# A nanobody against cytochrome c oxidase assembly factor 6

The surface covered by this nanobody had two parts: a loop near the target's N-terminus and a helical face bearing aromatic and charged side chains. The target was cytochrome c oxidase assembly factor 6 from the yeast family Debaryomycetaceae.

Target sequence: MGLFSGLTEVTVAPDKAQRVKCWDKRDRFFQCLDEHYIDNSLDKKELAKVNDKCGEIKKEFEEDCAASWVKYFQEKRFNDLVRQRYIAKLESEGAQPLPFKIEGVKK

Starting nanobody: QVQLVESGGGLVQSGDSLRLSCTASGRTFGIDFMGWYRQAPGKRRELVADISISGTTSYADSVKGRFTISRDNTKDTVYLQMNSLKPEDTAVYYCNANDFEEELDYWGKGTQVTVSS

Computed backbone of the complex, before any changes:
């Protein structure tokens, strides 16, 4: 549930249904970013492309999730992409995969 | 299987400060976000402040400039420094934690903050 920040200035605790709705919109937004090869959706250089290609689903994502969650999910997506590429690069150079994920990569 | 225990609430006068603490125990390694919500009688539970594991914070407009959230990941503890308290800050304050990948959230039992005029 979205609230007017300038009028009521409250964000109520989301119930399970609201959280699931937020996850769904996050996943759809990220799928749109993937389809358009946008890695860092928070990069100022990418904002025009994000808004042009994925603006409608981005708006829905921002409406159904808390603003801090929206920012965090996008940061995490980009950080995970960078880590995945780094690991893939090491494996292509003959490195063996770690027997467990490094603590900072797990989540 | 995460337990959240709040502390630091109490009765204070308008203009005073309080510091709330919330410690997570159990299987805490997947927690992405911790935060504070508050609920006054007859109102819904409202966000006060939250903080991600990477340190990104947000605040309700009504507390910006007065409250500061911080997190010590080595202790799985989140803090809320509440300065310049007002009677309208009177509420039960609940600690919240989220593991977004497992789609789990956790709540503490709450700690009462009462601000008299």
């Amino acid at each position: 549930m979205g609230l007017f920040s300038g009028l009521t200035e409250v964000t109520v605790a989301p119930d399970k249904a609201q959280r699931v709705k937020c996850w769904d919109k996050r996943d759809r937004f990220f799928q749109c970013l993937d389809e358009h090869y946008i890695d860092n959706s928070l990069d100022k250089k990418e904002l025009a492309k994000v808004n042009d290609k994925c603006g409608e689903i981005k708006k829905e994502f921002e409406e159904d999730c808390a603003a801090s969650w929206v920012k965090y999910f996008q940061e995490k997506r980009f950080n995970d992409l960078v880590r995945q590429r780094y690991i893939a690069k090491l494996e292509s150079e003959g490195a063996q995969p770690l027997p467990f994920k490094i603590e900072g990569v797990k989540k | 299987q995460v337990q959240l225990v709040e502390s630091g609430g109490g009765l204070v006068q308008s203009g005073d400060s309080l510091r709330l603490s919330c410690t997570a125990s159990g299987r805490t390694f997947g927690i992405d976000f911790m935060g504070w919500y508050r609920q006054a009688p007859g109102k819904r539970r409202e966000l006060v402040a939250d903080i991600s594991i990477s340190g990104t914070t947000s605040y309700a407009d009504s507390v910006k400039g007065r409250f500061t959230i911080s997190r010590d990941n080595t202790k799985d503890t989140v803090y809320l420094q509440m300065n310049s308290l007002k009677p309208e800050d009177t509420a039960v304050y609940y600690c919240n934690a989220n593991d977004f990948e497992e789609e789990l959230d956790y709540w503490g039992k709450g700690t009462q903050v009462t601000v008299s005029s």

Residues are numbered sequentially along each chain, not by an antibody scheme. At the start, the nanobody's framework lay along the target loop from V10 to A13. Its three complementarity-determining regions (CDRs) covered the helical face, with CDR1 and CDR2 around target S68 and Y72, and CDR3 reaching target R19, W23, W69, Y72 and F73.

Nothing here was measured: the structures were predicted, and every judgement of binding was inferred from them. Each round made one edit to the running best, initially the starting nanobody.

## 1. F33→I

The edit F33→I, in CDR1, was predicted to be deleterious. Phenylalanine had rested against target S68, W69 and Y72, whereas isoleucine reached only W69. The pose shifted, and although new contacts formed on the helical face, binder Y37, R44 and R45 lost interactions with the target loop. The ring may have helped set the position of the whole nanobody.

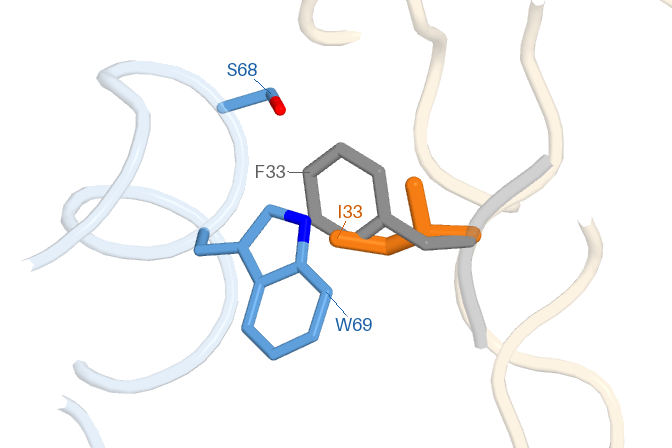
F33→I near target S68 and W69, with the old binder laid onto the new pose, the old side chain gray, the new one orange and target residues blue. The close-ups each come from a single predicted structure, whose polar contacts are dashed; a bond that most other predictions lack is treated as absent in the text.

## 2. F33→L

F33→L was also predicted to be deleterious relative to the starting design. Leucine only grazed target S68 and W69 and no longer met Y72. Hydrophobicity alone seemed a poor substitute for a broad, flat ring among the target's aromatic residues.

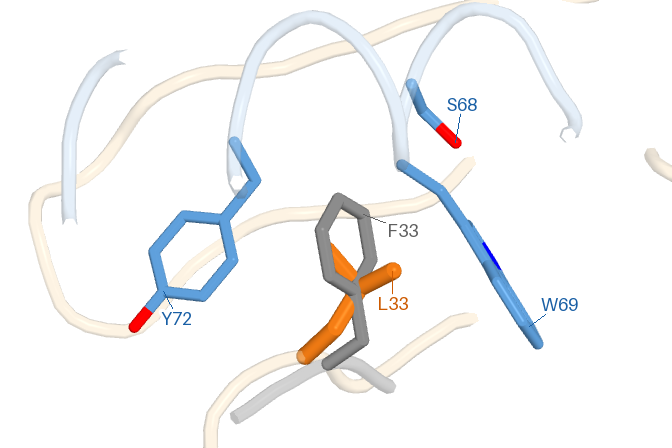
F33→L beside target S68, W69 and Y72.

## 3. N98→E

In CDR3, N98→E was predicted to be beneficial. Asparagine had made only glancing contact with target R19 and W69. Glutamate, longer by one methylene and negatively charged, formed a salt bridge with R19 and lay against W69. These gains apparently outweighed the loss of a hydrogen bond between binder T56 and target E75. The variant became the running best.

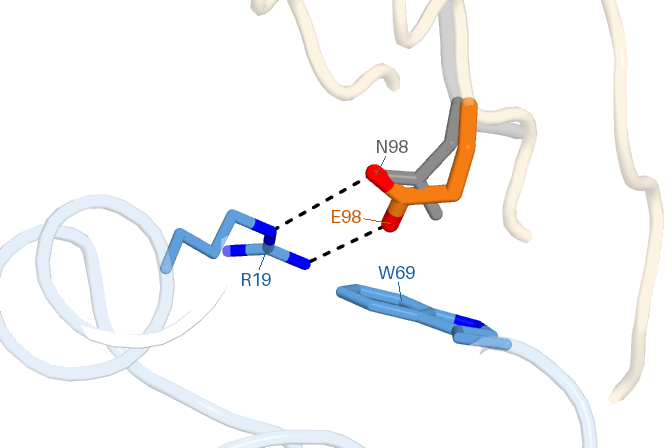
N98→E with target R19 and W69.

## 4. D105→Y

The CDR3 edit D105→Y was predicted to be strongly deleterious. Aspartate had lain against target R19 in a salt bridge, while the uncharged tyrosine met target T11 instead. The nanobody shifted, gaining contacts around target A67 to W69 but losing several with V12 and A13. The salt bridge had probably helped anchor the earlier pose.

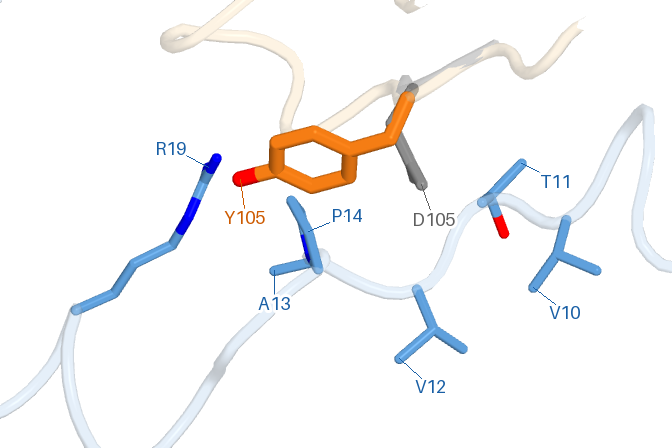
D105→Y with target V10 to P14 and R19, the old binder superimposed on the new pose.

## 5. D50→Y

A strongly deleterious effect was predicted for D50→Y in CDR2. Aspartate had formed a hydrogen bond with target S68, and the variant could not be placed on the target with confidence. A bulky ring may not have fitted where a short acceptor had met the serine.

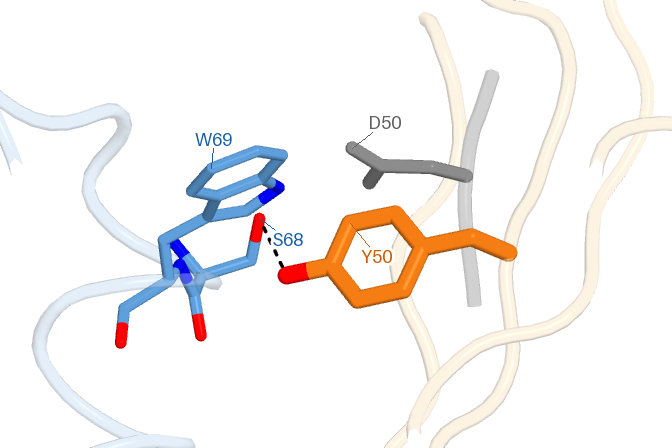
D50→Y next to target S68 and W69.

## 6. F33→A

F33→A, in CDR1, was predicted to be severely deleterious. No reliable pose emerged once the ring that had touched target S68, W69 and Y72 was gone. A methyl group presumably left most of that surface uncovered.

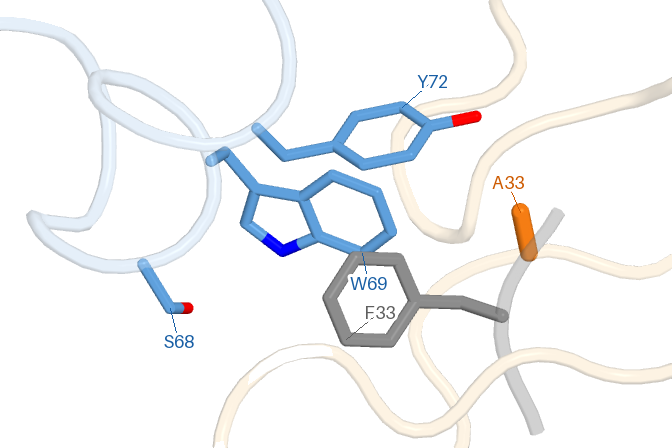
F33→A with target S68, W69 and Y72.

## 7. F33→L

Repeated on the running best, which now carried E98, F33→L was predicted to be strongly deleterious. This time leucine yielded no dependable model of the complex. The added salt bridge evidently did not make up for the ring's contacts with target S68, W69 and Y72, though the contacts did not explain why the penalty exceeded that of round 2.

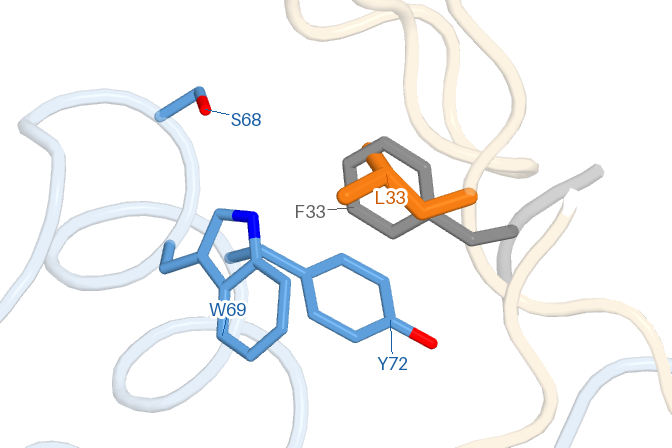
F33→L alongside target S68, W69 and Y72.

## 8. E98→R

The charge reversal E98→R, in CDR3, was predicted to be highly deleterious. Glutamate had paired with target R19 and leaned on W69, but with arginine the pose became uncertain. The likely cause was repulsion from R19 in place of attraction, perhaps compounded by the greater bulk.

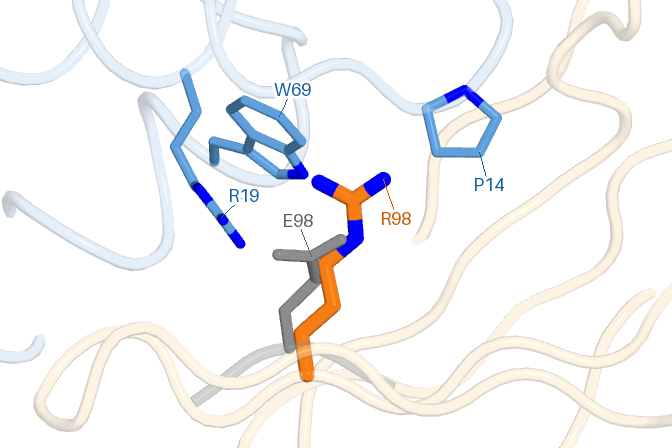
E98→R near target P14, R19 and W69.

## 9. S52→R

For S52→R in CDR2, the prediction was strongly deleterious. The small serine had sat against target Y72, and the arginine variant found no convincing placement. A long, charged side chain may have been hard to accommodate so close to the ring.

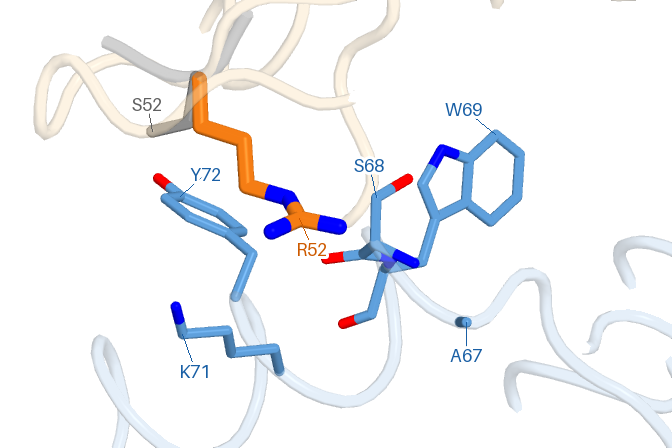
S52→R near target S68, K71 and Y72, with the variant laid onto the earlier design's pose.

## 10. D32→Y

D32→Y, in CDR1, was predicted to be markedly deleterious. Aspartate had both touched target Y72 and formed a hydrogen bond with it. Tyrosine could in principle have done the same, yet no trustworthy pose resulted. Its hydroxyl, much farther from the backbone, probably could not reproduce the carboxylate's geometry.

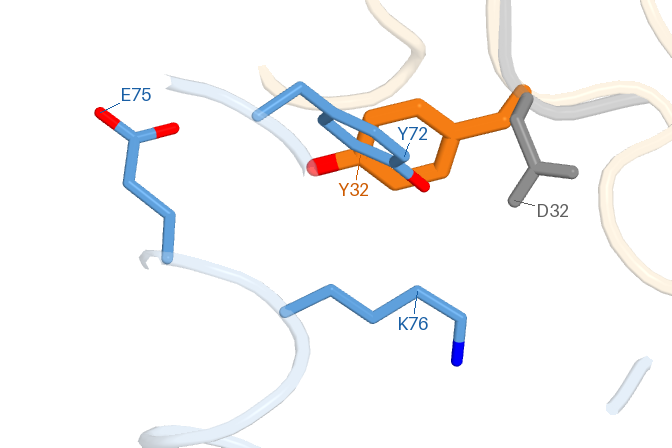
D32→Y with target Y72, E75 and K76, the variant overlaid on the earlier design's pose.

## 11. F100→W

Enlarging a CDR3 aromatic with F100→W was predicted to be strongly deleterious. Phenylalanine had nestled among target W69, Y72 and F73, whereas the tryptophan variant lacked a well-defined pose. This suggested that the cluster was selective for size and shape as well as aromatic character.

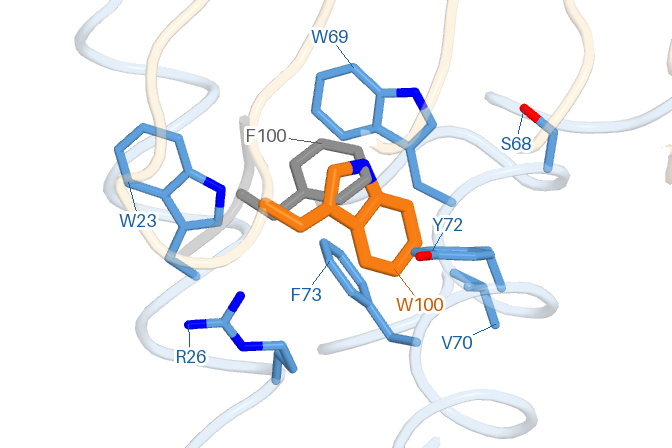
F100→W among target W23, W69, Y72 and F73, with the variant placed on the earlier design's pose.

## 12. E103→I

A large deleterious effect was predicted for E103→I in CDR3. Glutamate had lain against target W23, while isoleucine contacted target R19 instead. Binder F100 picked up a contact with W23, but the backbone hydrogen bond between binder R45 and target A13 disappeared. That loss, and the removal of a negative charge near R19, may both have contributed.

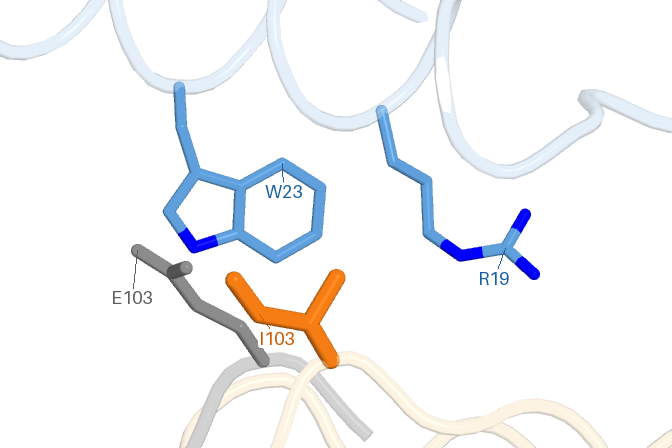
E103→I with target R19 and W23.

## 13. S52→E

S52→E, in CDR2, was predicted to be severely deleterious. Serine's contact with target Y72 gave way to a complex too uncertain to interpret. Since arginine had also fared badly here, length or the cost of burying a charge seemed a likelier cause than the sign of that charge.

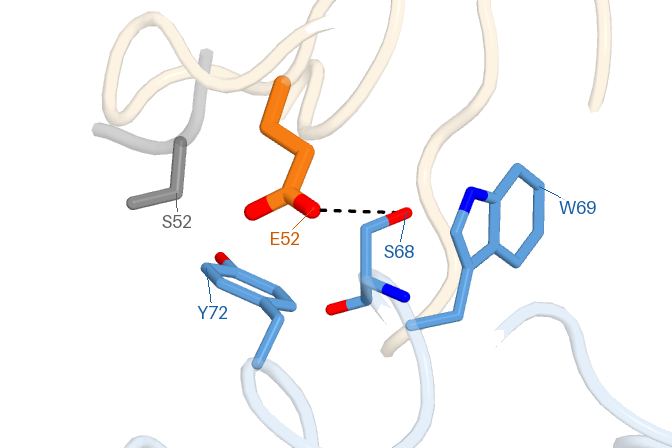
S52→E beside target S68, W69 and Y72.

## 14. T56→E

The CDR2 edit T56→E was predicted to be neutral. Threonine had rested on target K71. Glutamate formed a salt bridge with that lysine but also came close to the like charge of target E75, so attraction and repulsion may have roughly cancelled. The running best kept T56.

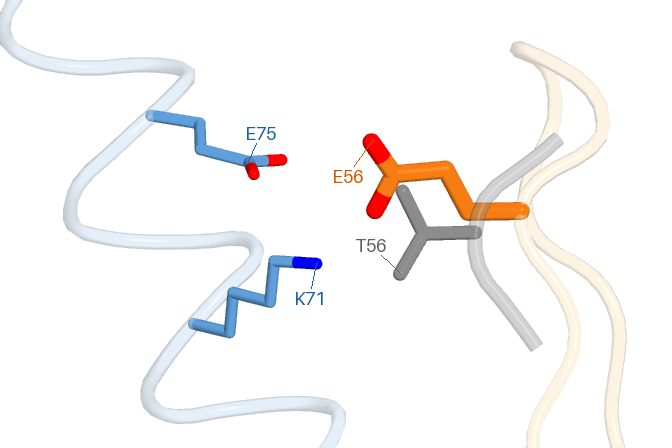
T56→E with target K71 and E75.

## 15. E98→M

E98→M, in CDR3, was predicted to be strongly deleterious. Methionine preserved the packing against target W69 but could not form the salt bridge with R19, and binder W107 lost its contact with target A13. With the two side chains similar in length, the comparison pointed to charge as glutamate's main contribution.

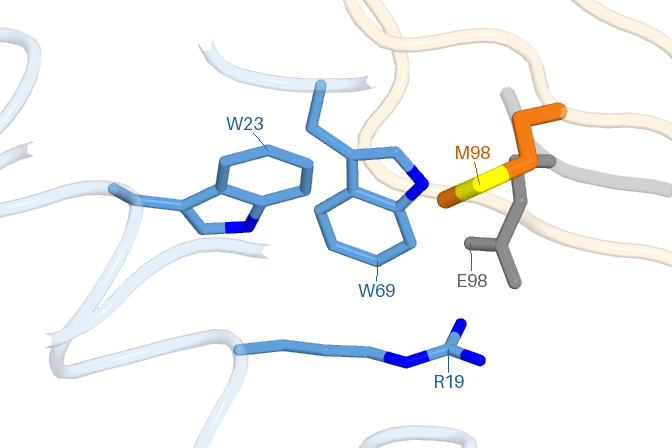
E98→M near target R19, W23 and W69.

## 16. F100→V

The prediction for F100→V in CDR3 was highly deleterious. The variant had no reliable placement on the target. Valine, short and branched near the backbone, probably could not span target W69, Y72 and F73 as the phenyl ring had.

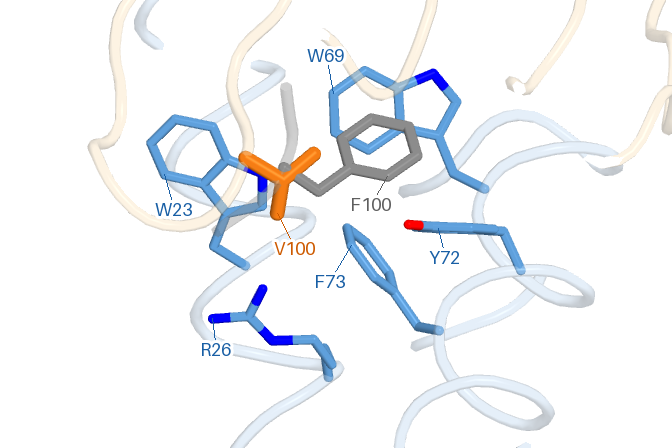
F100→V with target W23, R26, W69, Y72 and F73.

## 17. D99→Y

D99→Y, also in CDR3, was predicted to be strongly deleterious. Aspartate had made no persistent contact with the target, yet its replacement left the pose in doubt. The contacts did not explain this, although an effect on the shape of CDR3, between binder E98 and F100, was possible.

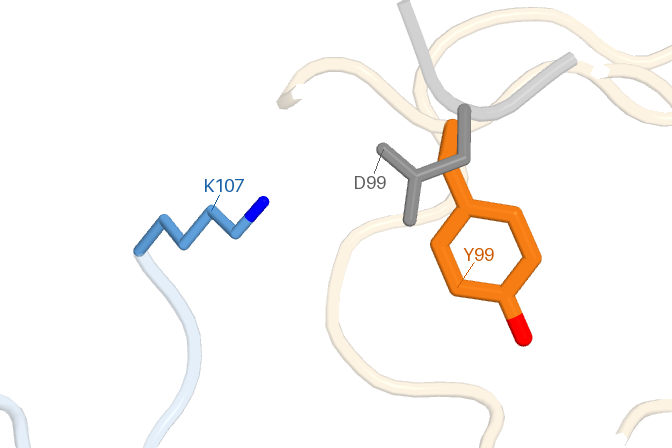
D99→Y and target K107, with the variant superimposed on the earlier design's pose.

## 18. F100→L

The CDR3 edit F100→L was predicted to be severely deleterious. Although closer to phenylalanine in size than valine was, leucine likewise gave no credible pose. Taken with the tryptophan result, this implied that target W69, Y72 and F73 favored a flat ring of about phenylalanine's dimensions.

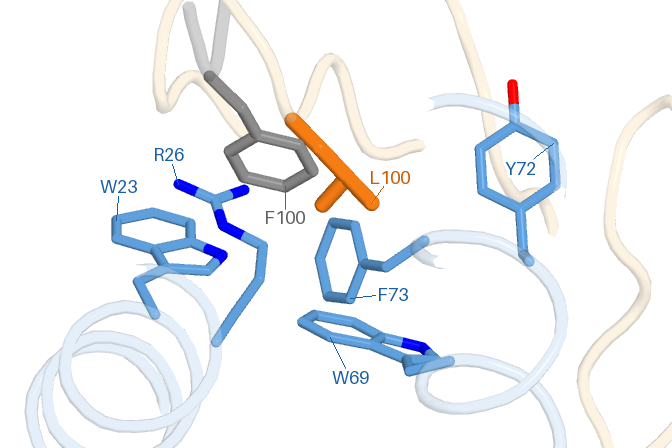
F100→L beside target W23, R26, W69, Y72 and F73.

## 19. S52→N

In CDR2, S52→N was predicted to be beneficial. Asparagine lay against target Y72 as serine had, while binder T56 lost its contact with target K71, so the contacts offered no clear reason for the gain. A compact, neutral amide may have covered the ring more fully without the length or charge of arginine and glutamate. The edit joined E98 in the running best.

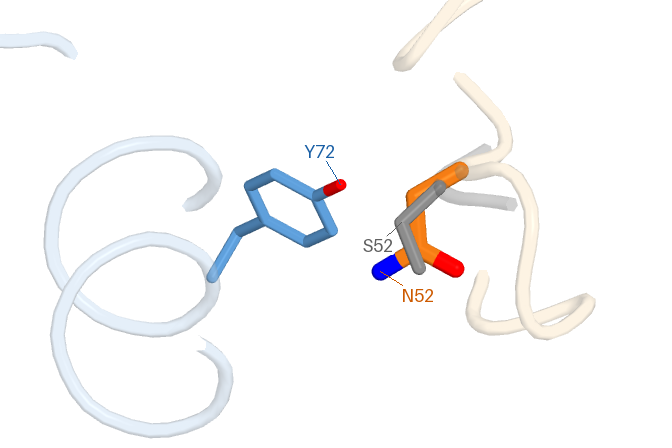
S52→N with target Y72.

## The resulting design

The best design overall carried N98→E and S52→N. Together they were predicted to be strongly beneficial relative to the start, although the modelled interface was only moderately confident.

Final nanobody: QVQLVESGGGLVQSGDSLRLSCTASGRTFGIDFMGWYRQAPGKRRELVADINISGTTSYADSVKGRFTISRDNTKDTVYLQMNSLKPEDTAVYYCNAEDFEEELDYWGKGTQVTVSS

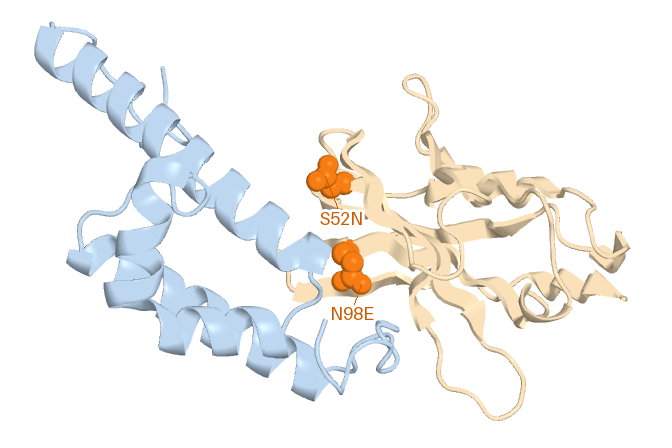
The whole final complex, with the target pale blue, the binder pale orange and the side chains that differ from the start as orange spheres.

## What the target asked of a binder

On the target's aromatic patch of W69, Y72 and F73, the predictions favored phenylalanine at binder positions 33 and 100. Every aliphatic replacement tried at either site was disfavored, as was tryptophan at 100. Around these rings they favored compact polar side chains: binder D32 and N52 against target Y72, and binder D50 at target S68.

Near target R19, the predictions favored negative charge, with binder E98 and D105 both forming salt bridges and binder E103 lying against target W23. A salt bridge at position 56, where target K71 had an acidic neighbor, brought no predicted gain.

Along the target loop, the modelled interface used the framework, including backbone hydrogen bonds from binder R45 to target A13 and from binder L47 to target T11. These positions were never edited, but several disfavored edits elsewhere cost contacts with this loop.

The predictions therefore favored preserving that backbone pairing, both phenyl rings and the acidic CDR3, including D99 despite its lack of a steady contact. They argued against tyrosine at binder positions 32, 50, 99 and 105, long charged side chains at 52, and giving up the glutamate at 98 or 103.